The target is a polymerase beta nucleotidyltransferase domain-containing protein from Candidatus Yanofskybacteria, possibly just one domain of it.

Target sequence: MVEQDIQKITDTIIEKFKPERIMLFGSRAWGSPNKDSDIDLFIVKDDRKKNTREMAIDLERILSDRDIPLDILVYKPEQITKRLAVNDQFIAKIWRDGKILYERQ

Starting binder, a nanobody: QVQLVESGGGLVQAGGSLRLSCTASGRSLSDLDVAWFRQAPGKEREFLATVLWRNDRKYYMDSVKGRFTISRDKGKNTVYLQMDSLKPEDTAVYYCTAVDPSGNPRVYWGQGTQVTVSS

Structure prediction before any mutation:
């Protein structure tokens, strides 16, 4: 049931936001979730015009009628490269231990 | 064993140019993102520019945009940083880094090359 909800959310983001990658992180990826646990999503989008704040606003609008607790982070590919290079522990853990839900070919 | 080796540093007058090279051995750069950083004495390491492997897109910090150009030669397994209009403030040790952004991320650093810009 939660997996079906995650799939529906993922499909919506793919269709309307067109990201490069969607990853599941947090308790549902590497912890012990319960039914009330947030769905933690990490999204990578290569957008030539919008900054990260503008992209986050777009995602909130796209997902405005959701009834499931979501925690969504969005980054650009160059931000990931920069943070991995300097051993950002938060980004590194997501990349290492997160679950890839979608990756553009 | 993966190694990155920077070269091309040296002493140059303000307004001059240098081209830095970063050559990899033990691993192809074709599926790695490559970035340049620098560290001036007493300062933290500063990100400058990156080229992404997937689409070859290039990104620059405002402090170097228009003066520095990153490029890659896949045949020579090398990434370059062309530095034009150099200023004394550009004096630093320059490092290249290669980042595997896959599900088991790996990061490789070079030893650095000194660039000194005299006024």
């Amino acid at each position: 049931m939660v997996e079906q909800d995650i799939q529906k959310i993922t499909d919506t983001i793919i269709e309307k936001f067109k990201p490069e990658r969607i990853m599941l992180f947090g308790s549902r990826a590497w912890g012990s979730p319960n039914k009330d646990s947030d769905i933690d999503l990490f999204i990578v989008k290569d957008d030539r015009k919008k900054n990260t704040r503008e992209m986050a606003i777009d995602l909130e609008r796209i997902l405005s009628d959701r009834d499931i607790p979501l925690d969504i982070l969005v980054y650009k590919p160059e931000q990931i490269t920069k943070r991995l290079a300097v051993n950002d522990q938060f980004i590194a853990k997501i990349w290492r231990d997160g679950k890839i839900l979608y990756e553009r070919q | 064993q993966v190694q990155l080796v920077e070269s091309g540093g040296g002493l140059v007058q303000a307004g001059g140019s240098l081209r830095l090279s970063c050559t990899a051995s033990g691993r192809s750069l074709s599926d790695l993102d490559v970035a340049w950083f620098r560290q001036a004495p007493g300062k933290e390491r500063e990100f400058l520019a990156t080229v992404l492997w997937r689409n070859d897109r290039k990104y620059y910090m405002d402090s170097v945009k228009g003066r520095f150009t990153i490029s890659r030669d896949k045949g020579k397994n090398t990434v370059y940083l062309q530095m034009d209009s150099l200023k004394p403030e550009d004096t630093a040790v320059y490092y290249c880094t290669a980042v595997d952004p896959s599900g088991n991320p790996r990061v490789y650093w070079g030893q650095g090359t000194q660039v000194t810009v005299s006024s």

Numbering runs sequentially along each chain, without an antibody scheme. The target's site centers on a helical stretch from Pro77 to Val86, together with Asp46 and Arg48 in a loop, Trp95 and Arg96 on a helix, and Arg21 and Glu103 on strands. All structures and binding effects here are computed, not measured. Each variant is compared with the baseline, the best design up to that point, and every swap is in the binder.

Val107, in CDR3, rests against the target's Ala85. Is the V107P variant expected to keep, gain or lose binding?

It is likely to lose binding, and the baseline stays. The complex cannot be modelled with confidence, so the new contacts are unknown. Proline restricts the backbone and removes its NH, which may disturb the end of CDR3.

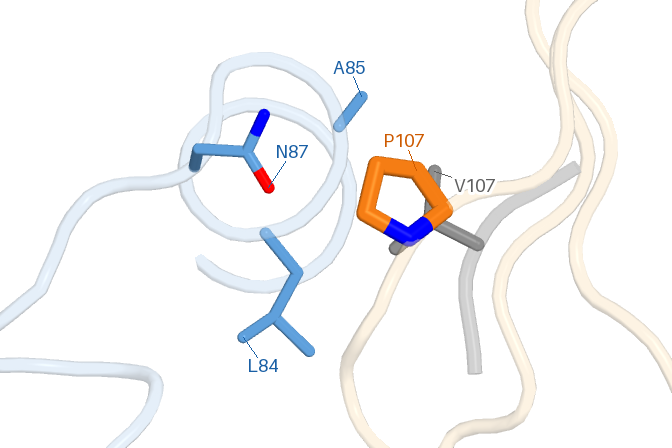
V107P beside the target's Leu84, Ala85 and Asn87, with the old side chain gray, the new one orange and target residues blue. These views use one predicted model apiece and draw its polar contacts as dashes; the text counts only contacts that most of the models share.

Thr50, in CDR2, only grazes the target's Glu78 and Thr81. What does T50K do to predicted binding?

It weakens it greatly and is dropped. No reliable binding arrangement emerges. Lysine might seem a natural partner for Glu78, but its long side chain may not fit where threonine sits.

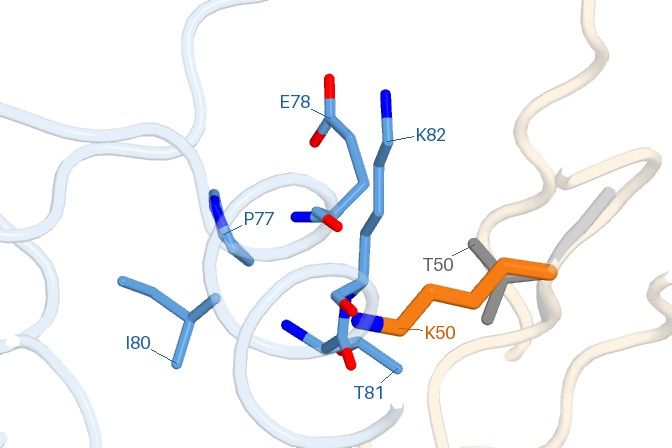
T50K, laid onto the earlier design's pose, with the target's Pro77, Glu78, Thr81 and Lys82.

Gly103, in CDR3, makes only glancing contact with the target's Trp95 and Arg96. Would you agree that G103K makes a better binder than the baseline?

Agree: it is predicted to bind better and becomes the baseline. Lys103 still only brushes those residues, so its own contacts do not explain the gain. Elsewhere, the binder's Thr50 settles against the target's Glu78, while the binder's Pro105 loses touch with Arg96.

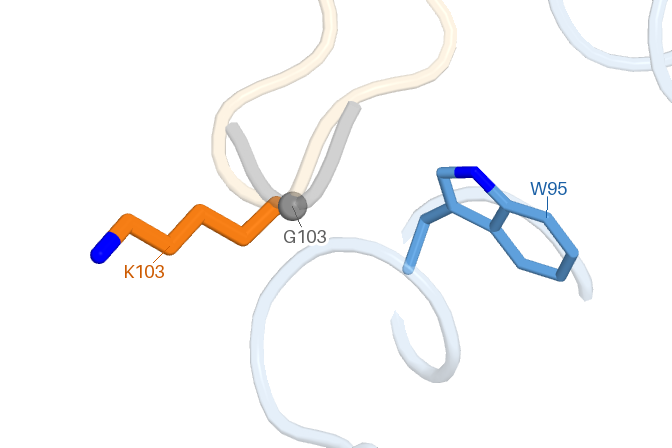
G103K next to the target's Trp95.

Asp33, in CDR1, lies against the target's Thr81 and hydrogen-bonds to it. Would you estimate that D33Y improves, impairs or maintains binding?

It likely impairs binding severely and is discarded. The model cannot place this variant dependably. A short polar side chain suits threonine's hydroxyl, and a large ring probably cannot make the same close approach.

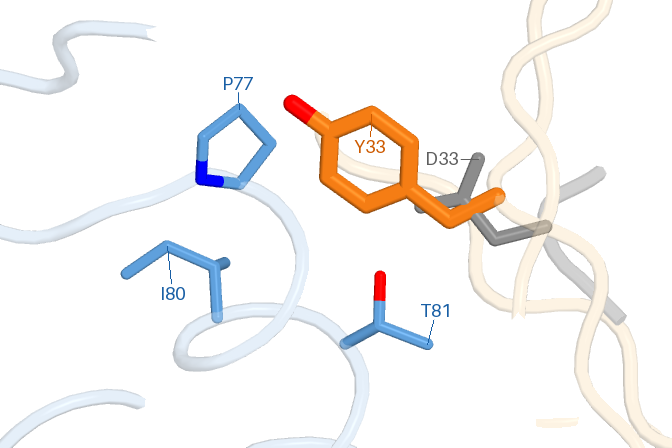
D33Y with the target's Pro77, Ile80 and Thr81.

Tyr59, in CDR2, hydrogen-bonds to the target's Asp46 and leans on Glu78. Is binding preserved in the Y59F variant?

Yes, predicted binding is essentially preserved, and the baseline is unchanged. Phe59 keeps the Glu78 contact but has no hydroxyl to offer Asp46. That bond seems to add little, perhaps because water serves both partners about as well.

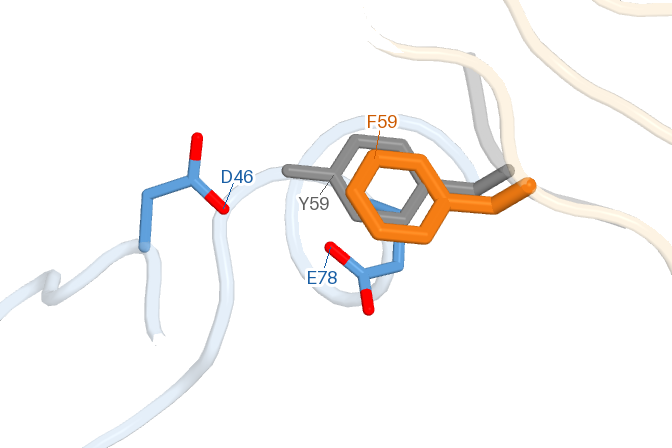
Y59F with the target's Asp46 and Glu78.

Asp33 bonds to the target's Thr81, while Tyr59 meets its Asp46 and Glu78. Should a variant combining D33Y and Y59R keep, gain or lose binding?

It is likely to lose a great deal, and neither swap is kept. Its placement on the target is uncertain. D33Y alone already carries a large predicted cost, so this says little about arginine at 59, except that it does not rescue the variant.

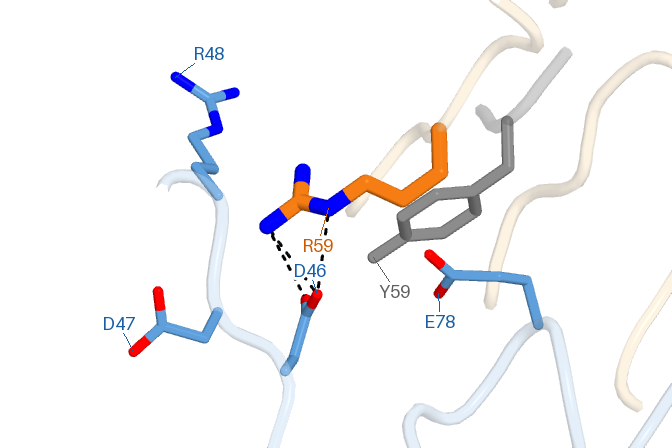
Y59R with the target's Asp46, Asp47, Arg48 and Glu78.

With Lys103 in the baseline, Val107 still touches the target's Ala85. What does V107P do to binding here?

It weakens predicted binding sharply and is set aside. This time the complex can be modelled, and Pro107 contacts Ala85 as valine does. The contacts do not account for the loss, which leaves backbone strain as a plausible cause.

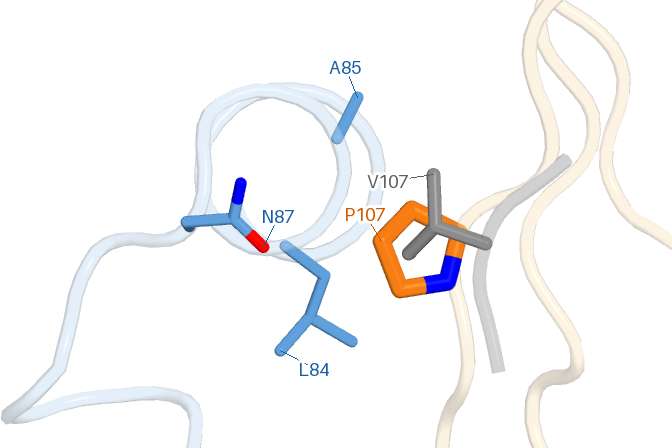
V107P near the target's Leu84, Ala85 and Asn87.

Suppose the claim is that V107I, at the same contact with the target's Ala85, beats the baseline. Agree or disagree?

Disagree: it is predicted to bind worse, so valine stays. Ile107 reaches the target's Leu84 as well as Ala85, yet the wider contact does not pay. Even one extra carbon may disturb the fit against this helix.

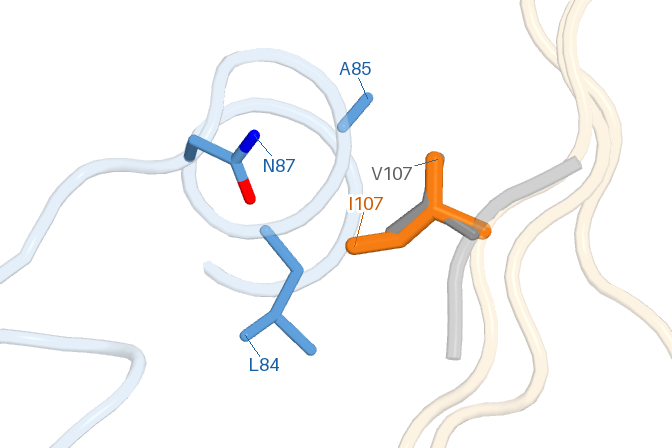
V107I with the target's Leu84, Ala85 and Asn87.

Is V107K, which puts a charged side chain where valine meets the target's Ala85, likely to improve, impair or maintain binding?

It likely impairs it heavily and is not adopted. Lys107 keeps the Ala85 contact and extends to the target's Asn87, forming a hydrogen bond. A new bond is evidently no guarantee of a gain. Taken with proline and isoleucine, this suggests a position that needs a compact, nonpolar side chain on an unstrained backbone.

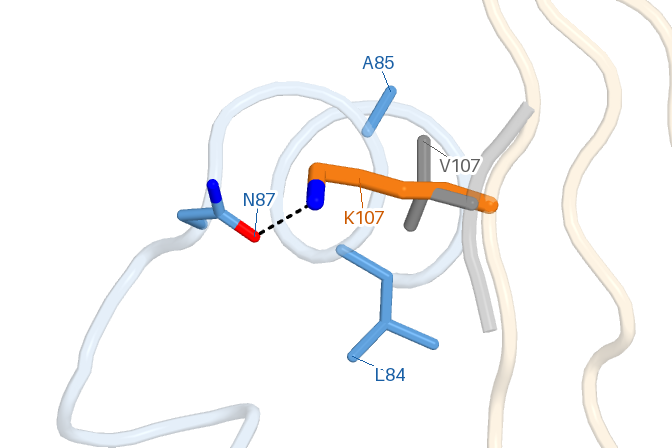
V107K with the target's Leu84, Ala85 and Asn87.

Val99, in CDR3, nestles against the target's Thr81, Leu84 and Ala85. Is binding preserved with V99I?

No, predicted binding is reduced, and Val99 remains. Isoleucine touches the same residues, so the contacts offer no explanation. Valine may already fill the available space.

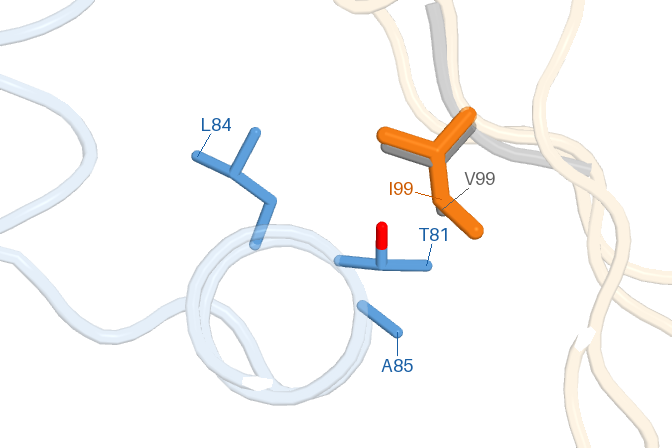
V99I against the target's Thr81, Leu84 and Ala85.

Pro101, in CDR3, makes a backbone hydrogen bond to the target's Trp95. Is P101Y expected to keep, gain or lose binding?

It is likely to lose binding and is left behind. Tyr101 retains the bond and lays its ring against the target's Leu84 and Trp95, but the binder's Arg54 loses a hydrogen bond to the backbone of the target's Arg104. Accommodating the ring may nudge the nanobody out of its preferred position.

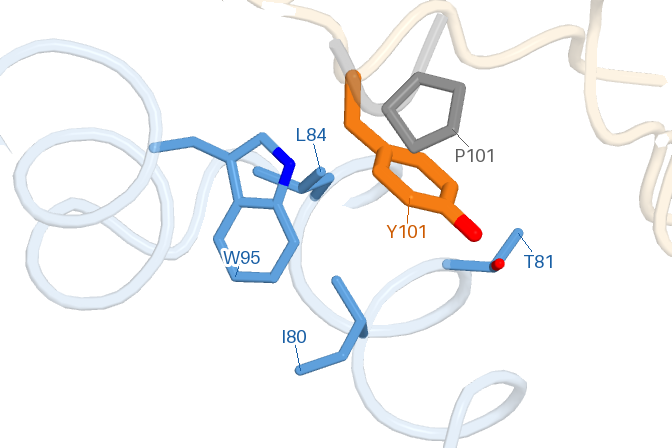
P101Y among the target's Ile80, Thr81, Leu84 and Trp95.

Leu52, in CDR2, sits against the target's Pro77. What does L52Y do to binding?

It strengthens predicted binding, and this variant becomes the baseline. Tyr52 keeps the Pro77 contact, reaches the target's Asp46 and Glu20, and hydrogen-bonds to Glu20. The binder's Arg54 also gains a salt bridge to Glu20 and contact with the target's Arg104. Tyrosine probably suits this mixed surface because its ring can cover proline while its hydroxyl meets an acid.

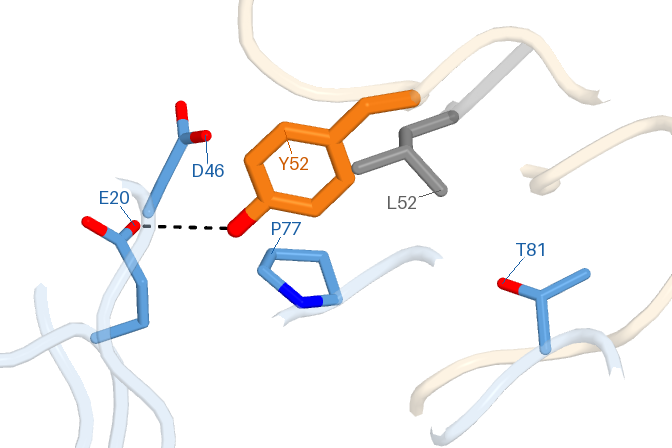
L52Y with the target's Glu20, Asp46, Pro77 and Thr81.

With Tyr52 in place, Asp33 still touches and hydrogen-bonds to the target's Thr81. Would you agree that D33Y improves on this baseline?

Disagree: it is predicted to bind far worse and is rejected. Again there is no trustworthy model of the complex. The change in CDR2 apparently does nothing to make a ring acceptable here.

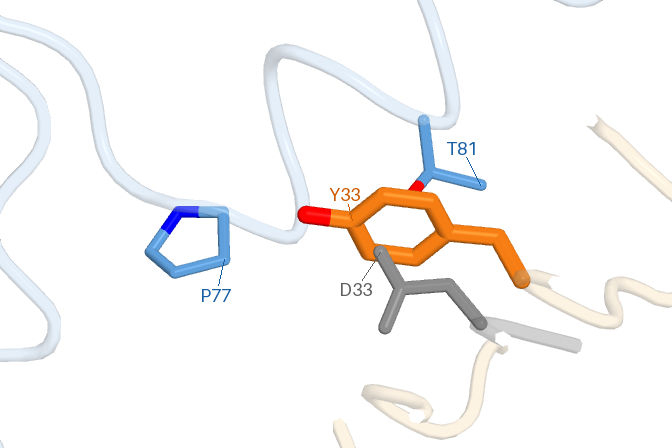
D33Y beside the target's Pro77 and Thr81.

Thr50 now lies against the target's Glu78. Would you expect T50E to improve, impair or maintain binding?

It likely impairs binding badly, so threonine stays. The variant's position on the target is unresolved. Glutamate could repel Glu78, but the oppositely charged lysine also fares poorly, so the shared problem is more likely a long, charged side chain in a tight space.

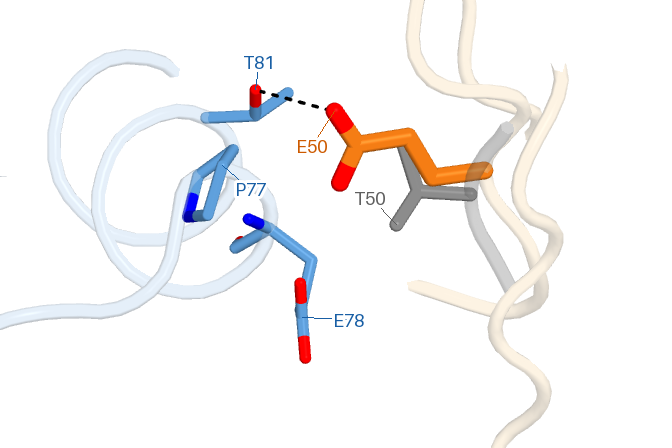
T50E with the target's Pro77, Glu78 and Thr81.

In the current baseline, Lys103 hydrogen-bonds to the backbone of the target's Arg96 and Gly98 and touches Ile100. Is binding preserved in K103T?

No, it is predicted to fall, and lysine is retained. Thr103 still touches Ile100 but loses the hydrogen bonds. It is probably too short to reach the backbone carbonyls that lysine's charged tip can engage.

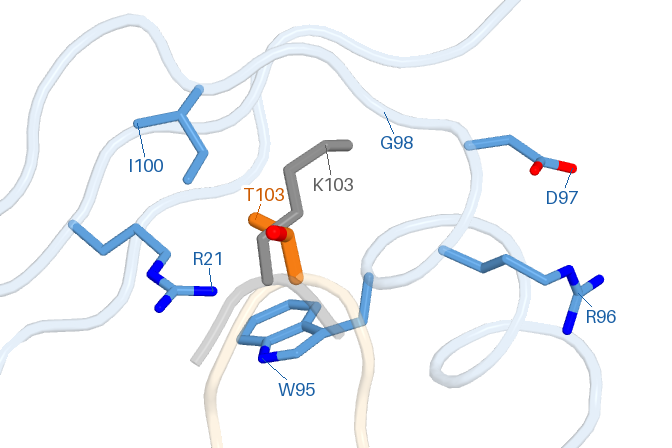
K103T with the target's Arg21, Trp95, Arg96, Gly98 and Ile100.

Arg57, in CDR2, touches the target's Asp46 and Arg48 and forms salt bridges with Asp46 and Glu78, while Tyr59 now just rests on Glu78. Should R57H together with Y59F keep, gain or lose binding?

The pair is likely to gain binding, and both swaps enter the baseline. His57 gives up the salt bridges but hydrogen-bonds to Asp46 and still touches Asp46 and Arg48. Phe59 stays on Glu78, and the binder's Thr50 gains contact with the target's Thr81. A mostly neutral histidine may sit more comfortably beside the positive Arg48. Y59F alone makes little predicted difference on an earlier baseline, but R57H is not tested alone, so the credit belongs to the pair.

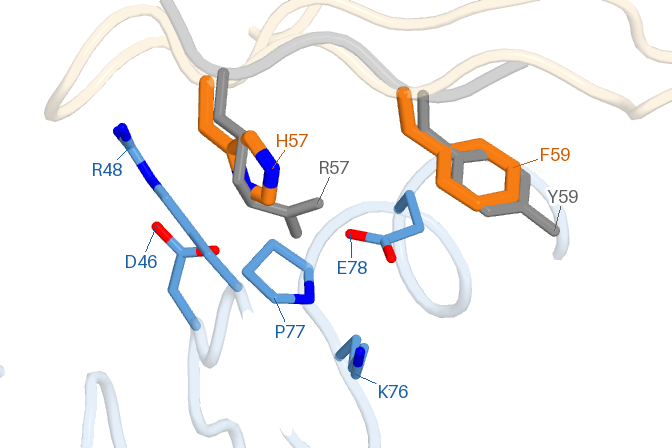
R57H and Y59F with the target's Asp46, Arg48, Pro77 and Glu78.

Asp33 keeps its contact and hydrogen bond with the target's Thr81 after those CDR2 changes. What does D33Y do to binding now?

It weakens predicted binding greatly, and Asp33 stays. Here the complex can be modelled: Tyr33 touches the target's Ile80 and Thr81 without the hydrogen bond, and the binder's Thr50 and Val99 both lose contact with Thr81. The ring seems to wedge its neighbors away from the helix, which could also explain its other losses.

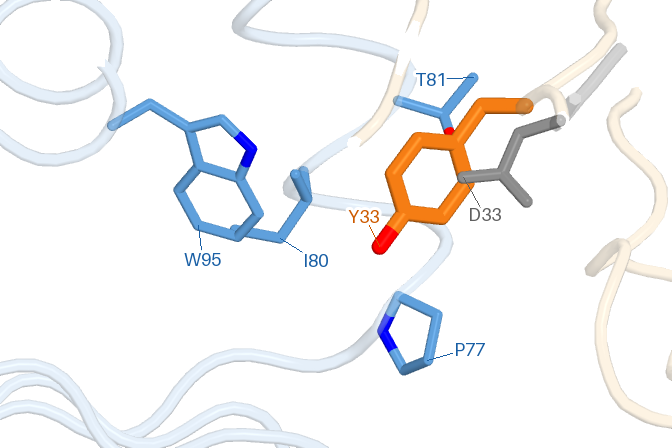
D33Y with the target's Pro77, Ile80, Thr81 and Trp95.

Lys103 still bonds to the backbone of the target's Arg96 and Gly98 and rests on Ile100. Would you agree that K103G, restoring the starting residue, makes a better binder?

Disagree: it is predicted to bind much worse, and lysine stays. Gly103 loses those contacts and only skims the target's Trp95 and Arg96, while the binder's Thr50 slips off the target's Thr81. Together with threonine, this suggests that the position rewards a long hydrogen-bond donor.

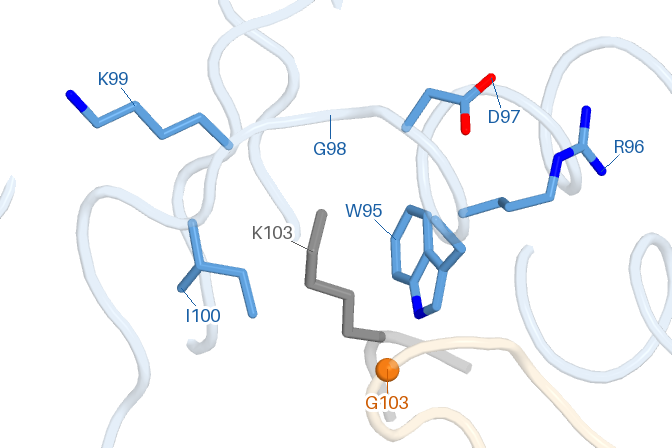
K103G with the target's Trp95, Arg96, Gly98 and Ile100.

Pro101 now makes backbone hydrogen bonds to the target's Arg21 and Trp95. Is P101A likely to improve, impair or maintain binding?

It likely maintains binding, and the baseline keeps proline. Ala101 makes the same bonds. The backbone appears to do the work here, so a small side chain serves where tyrosine's bulk does not.

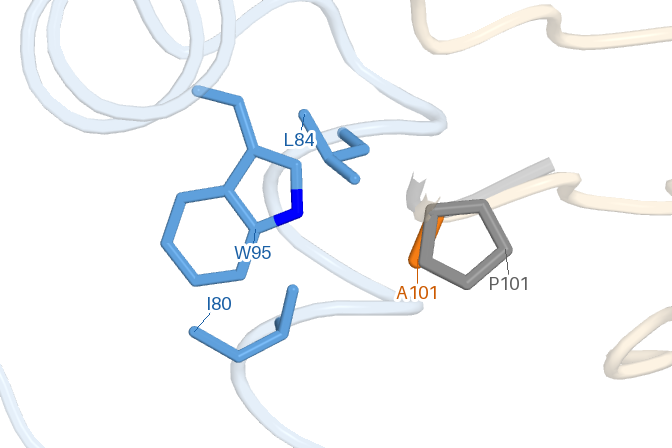
P101A near the target's Ile80, Leu84 and Trp95.

The best design overall carries L52Y, R57H, Y59F and G103K. It is predicted to bind far better than the starting nanobody, and its interface is modelled with confidence.

Final sequence: QVQLVESGGGLVQAGGSLRLSCTASGRSLSDLDVAWFRQAPGKEREFLATVYWRNDHKFYMDSVKGRFTISRDKGKNTVYLQMDSLKPEDTAVYYCTAVDPSKNPRVYWGQGTQVTVSS

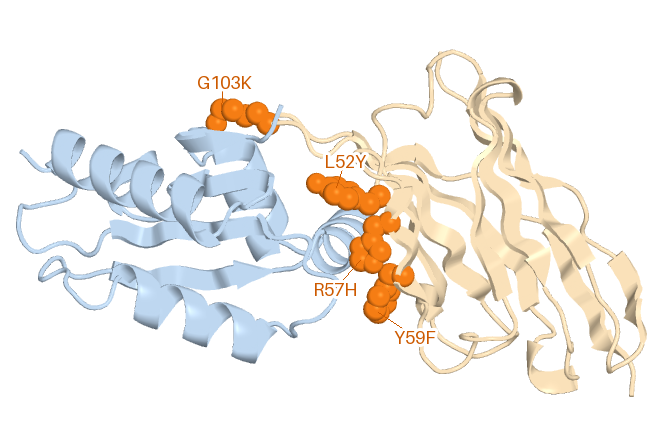
The whole final complex, with the target pale blue, the binder pale orange and the side chains that differ from the start as orange spheres.

What does this target want from a binder?

Along the target's helix from Glu78 to Ala85, the predictions favor compact side chains: the binder's Asp33 bonding to Thr81, Thr50 beside it, and valines at 99 and 107. The binder's Phe37, Phe47, Pro105 and Trp109 add nonpolar contact along this stretch, though none is varied.

Around the target's Glu20, Asp46 and Arg48, they favor a ring with a polar tip at binder position 52, alongside Arg54 bridging to the target's Glu20 and Glu103 and Asn55 bonding to its Asp46. Histidine at 57 is favored in combination with phenylalanine at 59, where the hydroxyl seems dispensable. Near the target's Trp95, they favor a small residue at binder position 101, leaving the backbone to bond, and lysine at 103 to reach the target's main chain.

The predictions argue against tyrosine at binder positions 33 and 101, long charged side chains at 50, shortening 103, enlarging the valines at 99 and 107, and proline at 107. Added contacts appear to help only when the existing fit survives them.